Scientist: The target is a flavin reductase family protein from Burkholderia multivorans: MPTTCDSKKFRSVMGRFATGVTIVSYERDGEPAGMTANAFLSVSLTPQLILISVRSESRFCHAVKVGTRFCVNFLRKEQEVVSGHFGGRPHEGLDVPFQYEQGVPLIEGSLAHIVVRTHAIHEAGDHQLYVAEVEHIREDETAEPLLFYAGKYRQMHVEEALEAALSAAR

The starting antibody Fv, numbered sequentially along each chain, is: VH: QVQLQQSGPELVRPGVSVKISCKGSGYTFTNNSLHWVKQSHAESLEWIGVIRPGKNKINYNQKFKDKATMTVDISSSTAYLELARLTSEDSAIYYCARQSHIILVIAYWGQGTLVTVSS VL: DIVMTQTPKFLLVSAGDKVTITCKASQSIDMFITWYQQKPGQSPKLLIYYASNRAAGVPDRFTGSGYGTDFTFTISTVQAEDLAVYFCQQYYKRTLTFGGGTKVEIK

Here is the predicted structure of the unmutated complex.
């Protein structure tokens, strides 16, 4: 394949696929760690499987092997700073606490927590595909998601706010 | 509801030490960073430091490194600030304040403890 | 340490006026700034975080903006209960620092 799209064009087009944002929390050298990711996919109902795509050189790939447990934390709209911290923009003024639940670290207060066990790992170019089986799920039904679109964090449009504004105008 | 209840006012002589307390309730004490802040007058706030209960994470403002000692008692969900070799410059209101684990900023403040150093 | 230079030091305004307070950081702090309100005899209360995000329950009249070194806090239509000292605070570096405060009085 002698001609491919420019890497900037590829990233630009891929960014037009709106996503939620996750932090994947795991243990590294006995300490909790996190990695921001939006390459998340629900895979299967029977068995319940999910997938994340991570760079092969990541610390995650060195720490997490088949059988290793980790947590996928769906972020709420208020967690943009936490997302940036684990997404390569750490600041020394930030202290992000991890909670442990049944031996797995998680980011407390997220929209959802999906505790998984790594089932299979597949090499795919410069990334690794982690297929993992769901062990248990917890959610905050009142939370609204942090969204990512065109390289920027976004929030959902809230229909209630529009209806309230229209009512007040009457 | 997050509450930070601080100990009462202290009137002390120069040269002694004082230890003030901050009892946290309505949240998981060990998973939330706790800050101490000095208010010398209405328009002067100074950060003293931060301690993470249950972990070996403690950071002092360099200005307070030889003045202040932060400790915790996890069993009672209580944080302590000890101020050594008091002078009149240490007269202030001292706040404990909890960081929100969601937005990662100081969001919850105790009522403050007045320390008065008299000659 | 990052110095937060807050101006003005004092404002005397009428109810309904617009209040504007600025903070200038001695180096870029990205958007890592908070704004606190301290009413007489009370502890500080968080109003704004990450430069422009209102904390839960904070009225719409309180807004923040800015990036890098120059930040603005605004009360669009000041009310009598807004009598307070207002502080900015940076959290870009490990040593947290506050602005010098702005006392707002309502005549």
């Amino acid at each position: 394949m002698p001609t491919t799209c420019d890497s900037k064009k590829f990233r630009s087009v891929m960014g037009r696929f709106a996503t939620g944002v996750t932090i994947v929390s795991y243990e590294r050298d006995g300490e909790p760690a996190g990695m921001t990711a939006n390459a998340f996919l629900s895979v299967s109902l029977t068995p319940q499987l999910i997938l994340i795509s991570v760079r092969s050189e990541s610390r995650f790939c060195h720490a997490v092997k088949v059988g290793t447990r980790f947590c996928v934390n769906f972020l709420r709209k208020e967690q943009e700073v936490v997302s940036g911290h684990f997404g390569g923009r750490p600041h020394e003024g930030l202290d992000v606490p991890f909670q442990y639940e049944q031996g797995v670290p998680l980011i407390e207060g997220s929209l959802a927590h999906i505790v998984v066990r790594t089932h299979a790992i597949h090499e795919a170019g410069d990334h690794q595909l982690y297929v993992a089986e769901v062990e248990h799920i917890r959610e905050d039904e009142t939370a609204e998601p942090l969204l990512f679109y065109a390289g920027k964090y976004r929030q959902m449009h809230v229909e209630e706010a529009l209806e309230a504004a229209l009512s007040a105008a009457r | 509801q997050v509450q930070l209840q601080q100990s009462g006012p202290e009137l002390v002589r120069p040269g002694v030490s004082v230890k003030i307390s901050c009892k946290g309730s309505g949240y998981t004490f060990t998973n939330n960073s706790l800050h101490w802040v000095k208010q010398s007058h209405a328009e002067s706030l100074e950060w003293i430091g931060v301690i993470r209960p249950g972990k070996n994470k403690i950071n002092y403002n360099q200005k307070f490194k030889d003045k202040a000692t932060m400790t915790v008692d996890i069993s009672s969900s209580t944080a302590y600030l000890e101020l050594a070799r008091l002078t009149s410059e240490d007269s202030a209101i001292y706040y404990c304040a909890r960081q929100s684990h969601i937005i990662l900023v100081i969001a919850y403040w105790g009522q403050g403890t007045l320390v008065t150093v008299s000659s | 340490d990052i110095v937060m230079t807050q101006t003005p030091k004092f404002l005397l305004v009428s109810a309904g006026d617009k209040v504007t307070i600025t903070c200038k950081a001695s180096q870029s702090i990205d958007m890592f700034i908070t704004w606190y309100q301290q009413k007489p005899g009370q502890s500080p209360k968080l109003l704004i975080y990450y430069a422009s995000n209102r904390a839960a329950g904070v009225p719409d009249r309180f807004t923040g903006s800015g990036y890098g070194t120059d930040f603005t806090f605004t009360i669009s239509t000041v009310q009598a209960e807004d009598l307070a000292v207002y502080f900015c605070q940076q959290y870009y570096k490990r040593t947290l620092t506050f602005g010098g405060g702005t006392k707002v009085e309502i005549k």

Colleague: Every structure and binding outcome here is predicted, and none is measured.

Scientist: The first round is heavy-chain Ile102→Asn with light-chain Phe32→Asn/Tyr49→His/Tyr92→Ser. Ile102 lies against target Arg76 and Gly109, and Phe32 against target Val81, His91 and Leu94. Tyr49 grazes target Glu78, and Tyr92 also meets His91. Does this impair binding?

Colleague: Yes, predicted binding is badly impaired, and no reliable pose emerges. Smaller, more polar side chains probably give up too much packing.

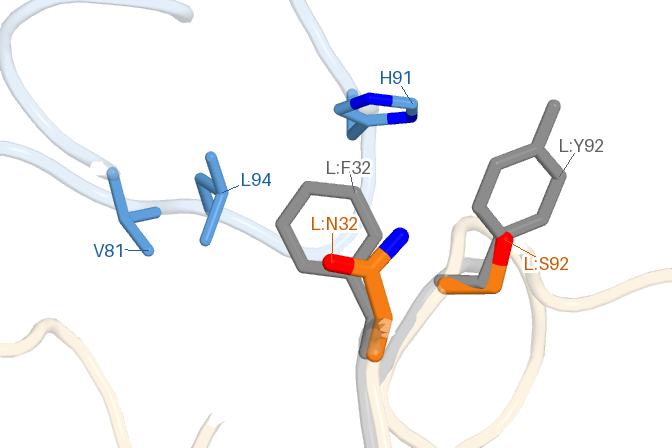
Light-chain Phe32→Asn/Tyr92→Ser is overlaid on the earlier pose, with old side chains gray, new ones orange, and target Val81, His91 and Leu94 blue. The close-ups each come from a single predicted structure, whose polar contacts are dashed; only those that persist from model to model count as bonds in the text.

Scientist: Would you expect heavy-chain Arg52→Lys/Lys57→Glu/Ile102→Asp/Ile103→Thr to loosen the hold? Arg52 salt-bridges target Asp95 and touches target Pro97, while Lys57 brushes Asp95. The isoleucines cover target Arg76, Gly109 and Glu78.

Colleague: Yes, the modelled hold loosens greatly, leaving the placement uncertain. Added negative charge may be unwelcome near the target's Asp95 and Glu78.

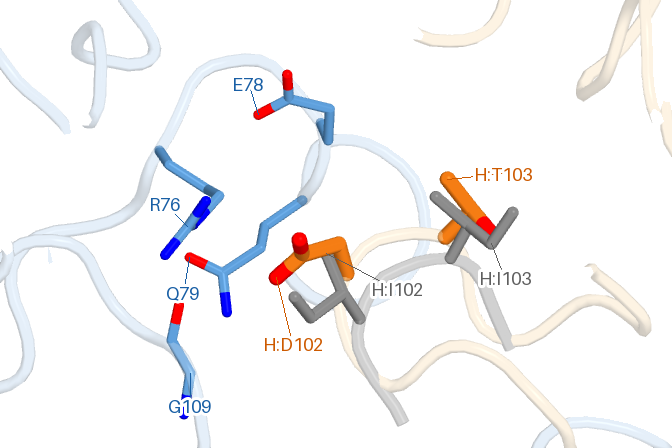
Heavy-chain Ile102→Asp/Ile103→Thr appears with target Arg76, Glu78, Gln79 and Gly109.

Scientist: Should heavy-chain Thr28→Ser/Arg52→Asn/His101→Gly with light-chain Tyr91→Asn go into affinity maturation? Thr28 has no lasting contact. Arg52 pairs with target Asp95, His101 meets target Pro97 and Glu108, and Tyr91 meets target Leu94.

Colleague: No, it seems to undermine predicted binding severely. No convincing complex forms, plausibly because a salt bridge and two rings disappear together.

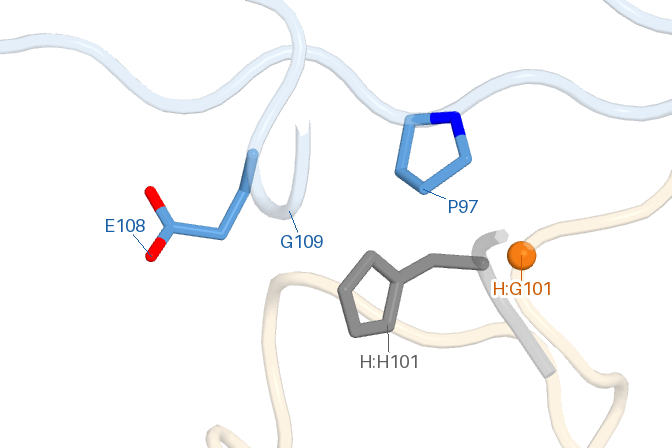
Heavy-chain His101→Gly is overlaid on the earlier pose beside target Pro97, Glu108 and Gly109.

Scientist: Light-chain Tyr50→Leu/Tyr91→Phe changes one tyrosine resting on target Glu80 and Val81, and another on target Leu94. Does it retain, exceed or fall short of the starting design's binding?

Colleague: It falls far short in the prediction, with no dependable pose. Hydrophobicity alone seems insufficient, so the ring at 50 or either hydroxyl could matter.

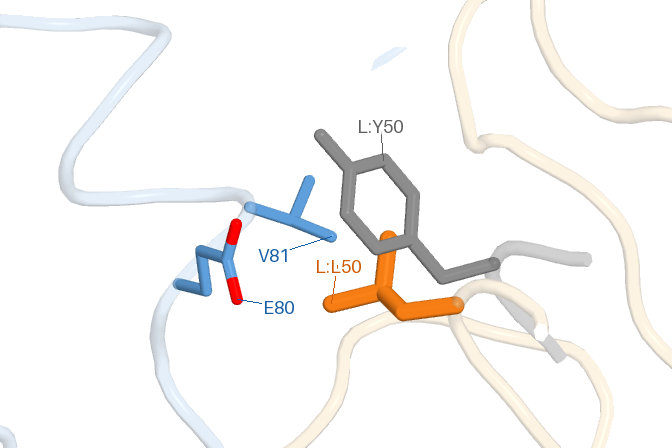
Light-chain Tyr50→Leu appears with target Glu80 and Val81.

Scientist: Does heavy-chain Asn31→Val/Ile102→Arg/Leu104→Tyr with light-chain Tyr50→Asp impair binding? Asn31 hydrogen-bonds to target Gln99, and Leu104 nestles against target Val82, Leu94 and Val96. Ile102 covers target Arg76 and Gly109, and Tyr50 target Glu80 and Val81.

Colleague: Yes, computed binding suffers heavily, and the pose is unresolved. Arginine near target Arg76 and aspartate near target Glu80 could each meet charge repulsion.

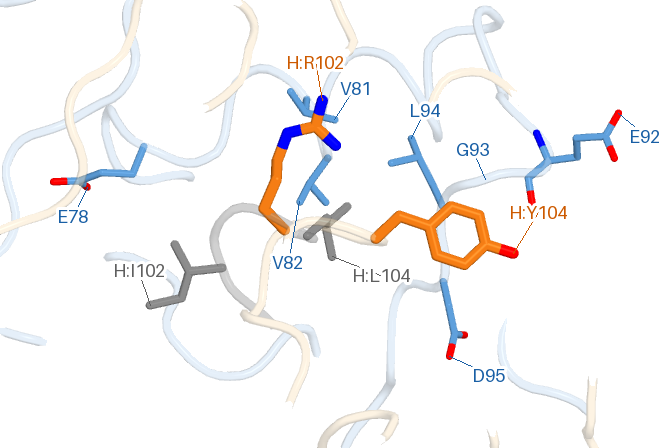
Heavy-chain Ile102→Arg/Leu104→Tyr is overlaid on the earlier pose among target residues including Glu78, Val82, Leu94 and Asp95.

Scientist: Would heavy-chain Asn31→Phe/Leu104→Phe loosen the hold? Again, Asn31 bonds to target Gln99, and Leu104 meets target Val82, Leu94 and Val96.

Colleague: Yes, the predicted hold is much looser, without a trustworthy pose. The rings may be too bulky, though I can't separate their effects.

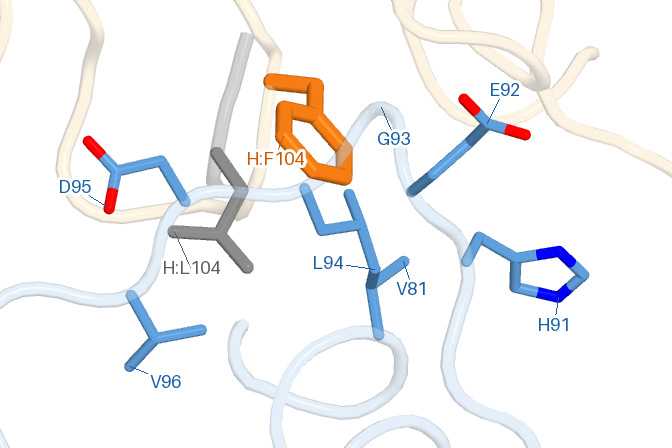
Heavy-chain Leu104→Phe is overlaid on the earlier pose near target Val81 and His91 through Val96.

Scientist: Should we adopt heavy-chain Asn31→Ala/Gly54→Arg with light-chain Met31→Ile/Leu96→Ser? Only Asn31 has a steady contact, its bond to target Gln99.

Colleague: Yes, predicted binding improves, and all four substitutions carry forward. Arg54 hydrogen-bonds to the backbone of target Phe98. Ala31 skims target Pro97 through Gln99 and Glu108, Ile31 brushes target Val81, and Ser96 makes no lasting contact.

Nearby, heavy-chain Lys55 gains a salt bridge to target Glu31. Heavy-chain Arg52 shifts its packing from target Pro97 to Asp95, and heavy-chain Ile102 from target Gly109 to Glu78, while light-chain Phe32 leaves target Leu94. Arginine's long reach to the backbone may help, but no substitution is isolated.

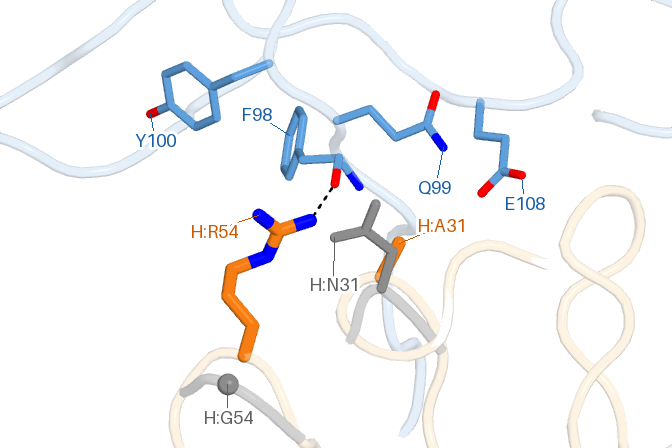
Heavy-chain Asn31→Ala/Gly54→Arg appears with target Phe98, Gln99, Tyr100 and Glu108.

Scientist: How does heavy-chain Arg52→Lys with light-chain Tyr49→Val/Tyr91→Arg/Tyr92→Met compare with that new best design? Arg52 salt-bridges target Asp95. Tyr49 grazes target Glu78, and Tyr91 target His91, Gly93 and Asp95. Tyr92 leans on His91 and bonds to it through its own backbone.

Colleague: Its predicted binding falls far short, with no settled pose. Three rings are lost, and lysine may not reproduce arginine's broad contact with aspartate.

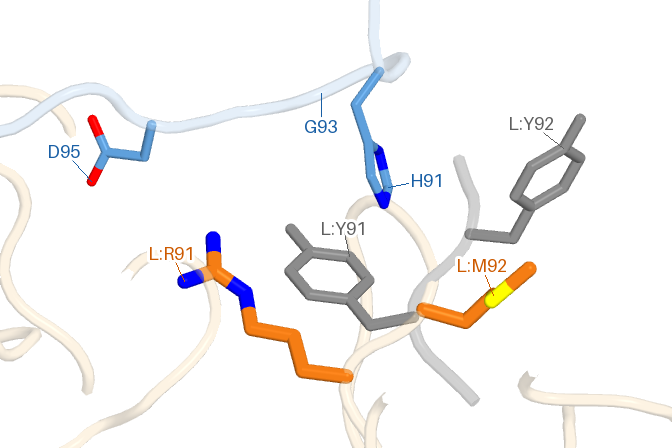
Light-chain Tyr91→Arg/Tyr92→Met appears with target His91, Gly93 and Asp95.

Scientist: Does heavy-chain Phe29→Ser/Ser33→Ile impair binding? Phe29 has no steady contact, and Ser33 now sits against target Asp95.

Colleague: No, it improves predicted binding, and both substitutions join the best design so far. Ile33 still meets Asp95, while Ser29 stays out of contact. Heavy-chain Gln99 now hydrogen-bonds to Asp95's side chain instead of its backbone, and heavy-chain Lys55 loses its bridge to target Glu31. Isoleucine may enclose the aspartate more snugly, though Ser29 could contribute by reshaping the loop.

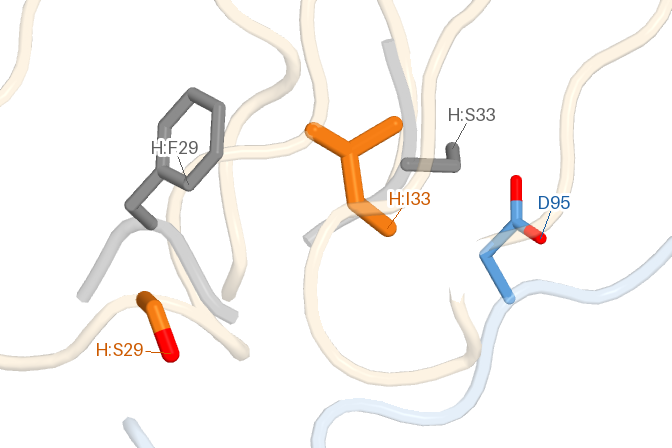
Heavy-chain Phe29→Ser/Ser33→Ile appears with target Asp95.

Scientist: Would you expect heavy-chain Asn32→Asp/His101→Thr to loosen the hold? Asn32 has no regular partner, and His101 rests on target Glu108.

Colleague: No, the modelled hold is about the same, so neither is kept. Asp32 makes no steady contact and Thr101 still meets Glu108, suggesting that this contact needs no ring.

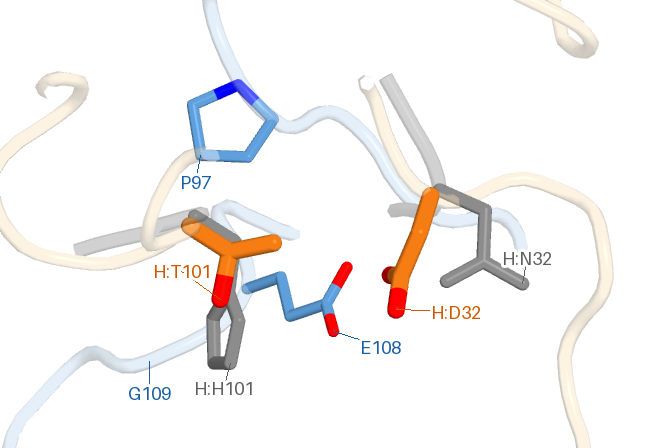
Heavy-chain Asn32→Asp/His101→Thr appears with target Pro97, Glu108 and Gly109.

Scientist: Should heavy-chain Leu104→Asp with light-chain Phe32→Lys/Tyr49→Phe/Tyr50→Asp go forward? Leu104 now meets target Leu94, Asp95 and Pro97. Phe32 covers target Val81 and His91, Tyr50 shares Val81, and Tyr49 grazes target Glu78.

Colleague: No, expected binding drops sharply, and no credible pose remains. Charges probably suit these largely nonpolar contacts poorly, especially an aspartate beside target Asp95.

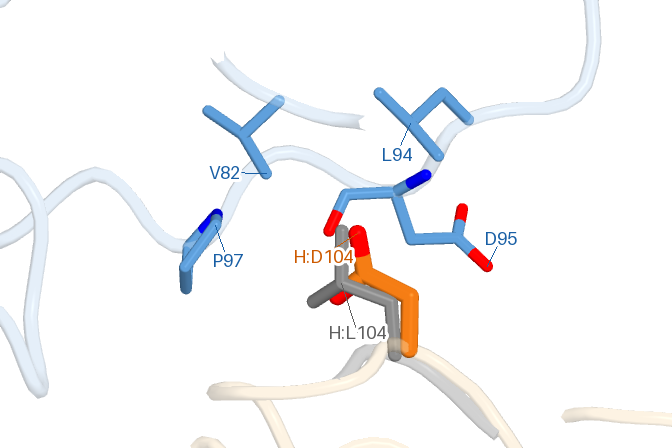
Heavy-chain Leu104→Asp is overlaid on the earlier pose near target Val82, Leu94, Asp95 and Pro97.

Scientist: Does heavy-chain His101→Thr with light-chain Tyr91→Ser match, exceed or fall short of the best design so far? His101 touches target Glu108, and Tyr91 now hydrogen-bonds to target Asp95.

Colleague: It falls short in predicted binding. Thr101 meets target Pro97 and Glu108, but Ser91 only skims target His91 and Gly93, and heavy-chain Gln99 also loses its Asp95 bond. New contacts elsewhere with target Glu31, Glu92 and Gly93 don't compensate. Since Thr101 is tolerated in the previous round, the likelier cause is serine being too short to reach Asp95.

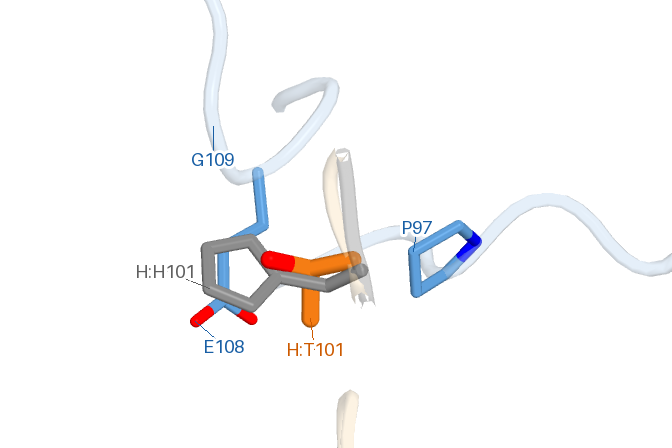
Heavy-chain His101→Thr appears with target Pro97, Glu108 and Gly109.

Scientist: Does heavy-chain Arg54→Met with light-chain Phe32→Thr impair binding? Arg54 bonds to target Phe98's backbone, and Phe32 covers target Val81 and His91.

Colleague: Yes, computed binding is impaired. Met54 has no steady contact, Thr32 keeps only His91, and light-chain Tyr92 loses its backbone bond to that histidine. Methionine's inability to donate a side-chain hydrogen bond and threonine's smaller surface may both matter.

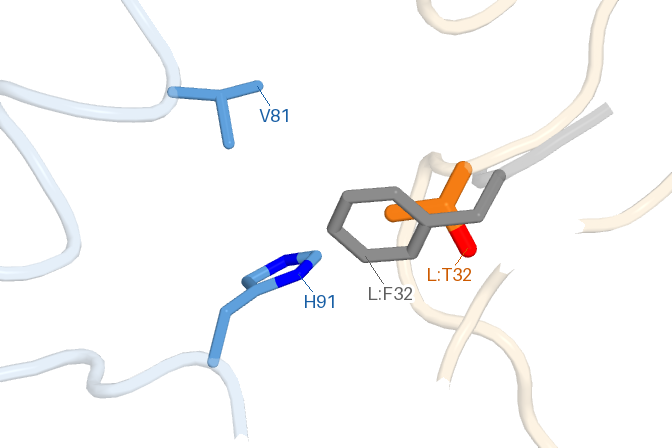
Light-chain Phe32→Thr appears with target Val81 and His91.

Scientist: Would heavy-chain Tyr27→Arg with light-chain Tyr49→Glu loosen the hold? Tyr27 has no lasting contact, and the framework residue Tyr49 only grazes target Glu78.

Colleague: Yes, the predicted hold loosens. Neither new residue engages the target, and light-chain Arg94 loses a salt bridge to target Glu92. The direct contacts don't readily explain this.

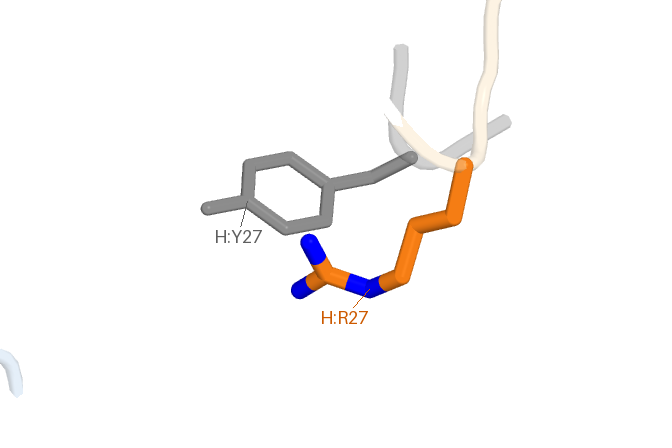
Heavy-chain Tyr27→Arg is shown with the old binder overlaid on the new pose and no target residue close enough to draw.

Scientist: Should we take up heavy-chain His101→Phe with light-chain Phe32→Ile/Tyr49→Met/Tyr50→Gln? His101 meets target Glu108, Phe32 target Val81 and His91, and Tyr50 Val81 too, while Tyr49 brushes target Glu78.

Colleague: No, modelled binding is far weaker, and the pose shifts. Phe101 covers target Arg76, Glu108 and Gly109, and Ile32 keeps only Val81. Gln50 lies against Glu78 and bonds to its backbone, while Met49 brushes it. Heavy-chain Ile103 gains target Val82, Leu94 and Val96.

However, heavy-chain Arg54, Gln99 and Ile102 lose their respective contacts with target Phe98, Asp95 and Arg76. The extra packing apparently cannot replace those anchors.

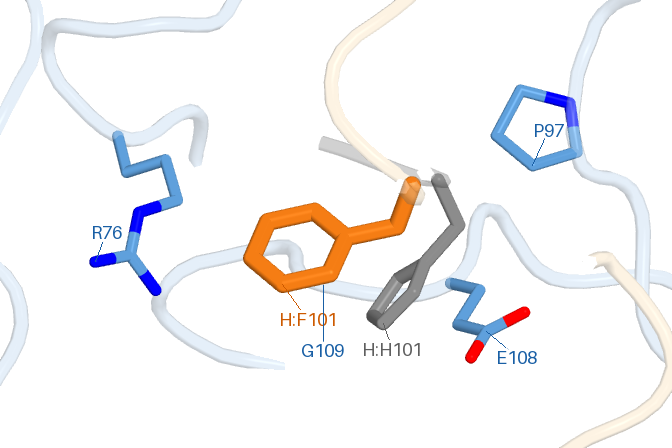
Heavy-chain His101→Phe appears with target Arg76, Pro97, Glu108 and Gly109.

Scientist: Light-chain Tyr49→Gln/Tyr50→Val replaces the tyrosines that graze target Glu78 and rest on target Val81. Does it retain, exceed or fall short of the binding of the best design so far?

Colleague: It is predicted to fall far short, with no reliable placement. Valine may be too short to replace the ring against Val81, though Gln49 could share the blame.

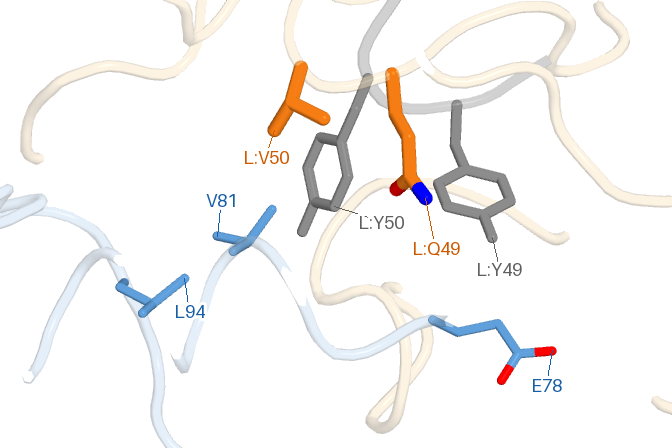
Light-chain Tyr49→Gln/Tyr50→Val appears with target Glu78, Val81 and Leu94.

Scientist: Which design is best overall?

Colleague: The one with heavy-chain Phe29→Ser/Asn31→Ala/Ser33→Ile/Gly54→Arg and light-chain Met31→Ile/Leu96→Ser. It is predicted to bind far better than the start, with moderate confidence in its interface: VH: QVQLQQSGPELVRPGVSVKISCKGSGYTSTANILHWVKQSHAESLEWIGVIRPRKNKINYNQKFKDKATMTVDISSSTAYLELARLTSEDSAIYYCARQSHIILVIAYWGQGTLVTVSS VL: DIVMTQTPKFLLVSAGDKVTITCKASQSIDIFITWYQQKPGQSPKLLIYYASNRAAGVPDRFTGSGYGTDFTFTISTVQAEDLAVYFCQQYYKRTSTFGGGTKVEIK

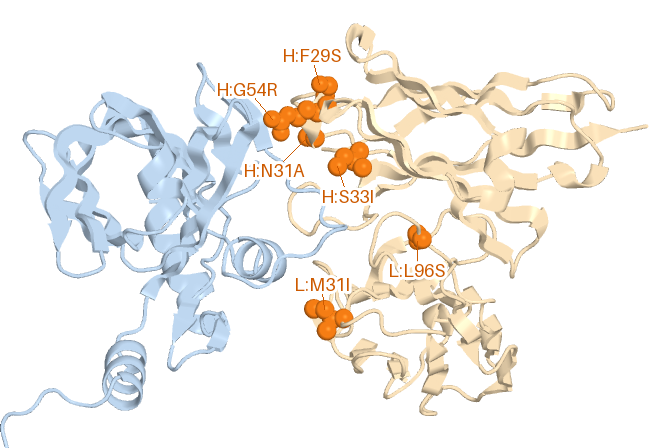
The final complex shows the target in pale blue, the binder in pale orange and the changed side chains as orange spheres.

Scientist: What does this target want from a binder?

Colleague: The predictions favor surrounding target Asp95 with a salt bridge from heavy-chain Arg52, hydrogen bonds from heavy-chain Gln99 and light-chain Tyr91, and packing from heavy-chain Ile33. Long, positive side chains add anchors, with heavy-chain Arg54 reaching target Phe98's backbone and light-chain Arg94 reaching target Glu92.

They also favor aliphatic residues at heavy-chain 102 to 104, against target Arg76, Glu78, Leu94 and Pro97, and aromatic rings at light-chain 32, 50 and 92, around target Val81 and His91. Heavy-chain 101 appears to accept histidine or threonine.

They disfavor shrinking those light-chain rings, putting charges at the packing positions, enlarging heavy-chain Leu104, or replacing heavy-chain Arg52 or light-chain Tyr49 or Tyr91. Because the substitutions come in groups, each single-position preference remains an inference.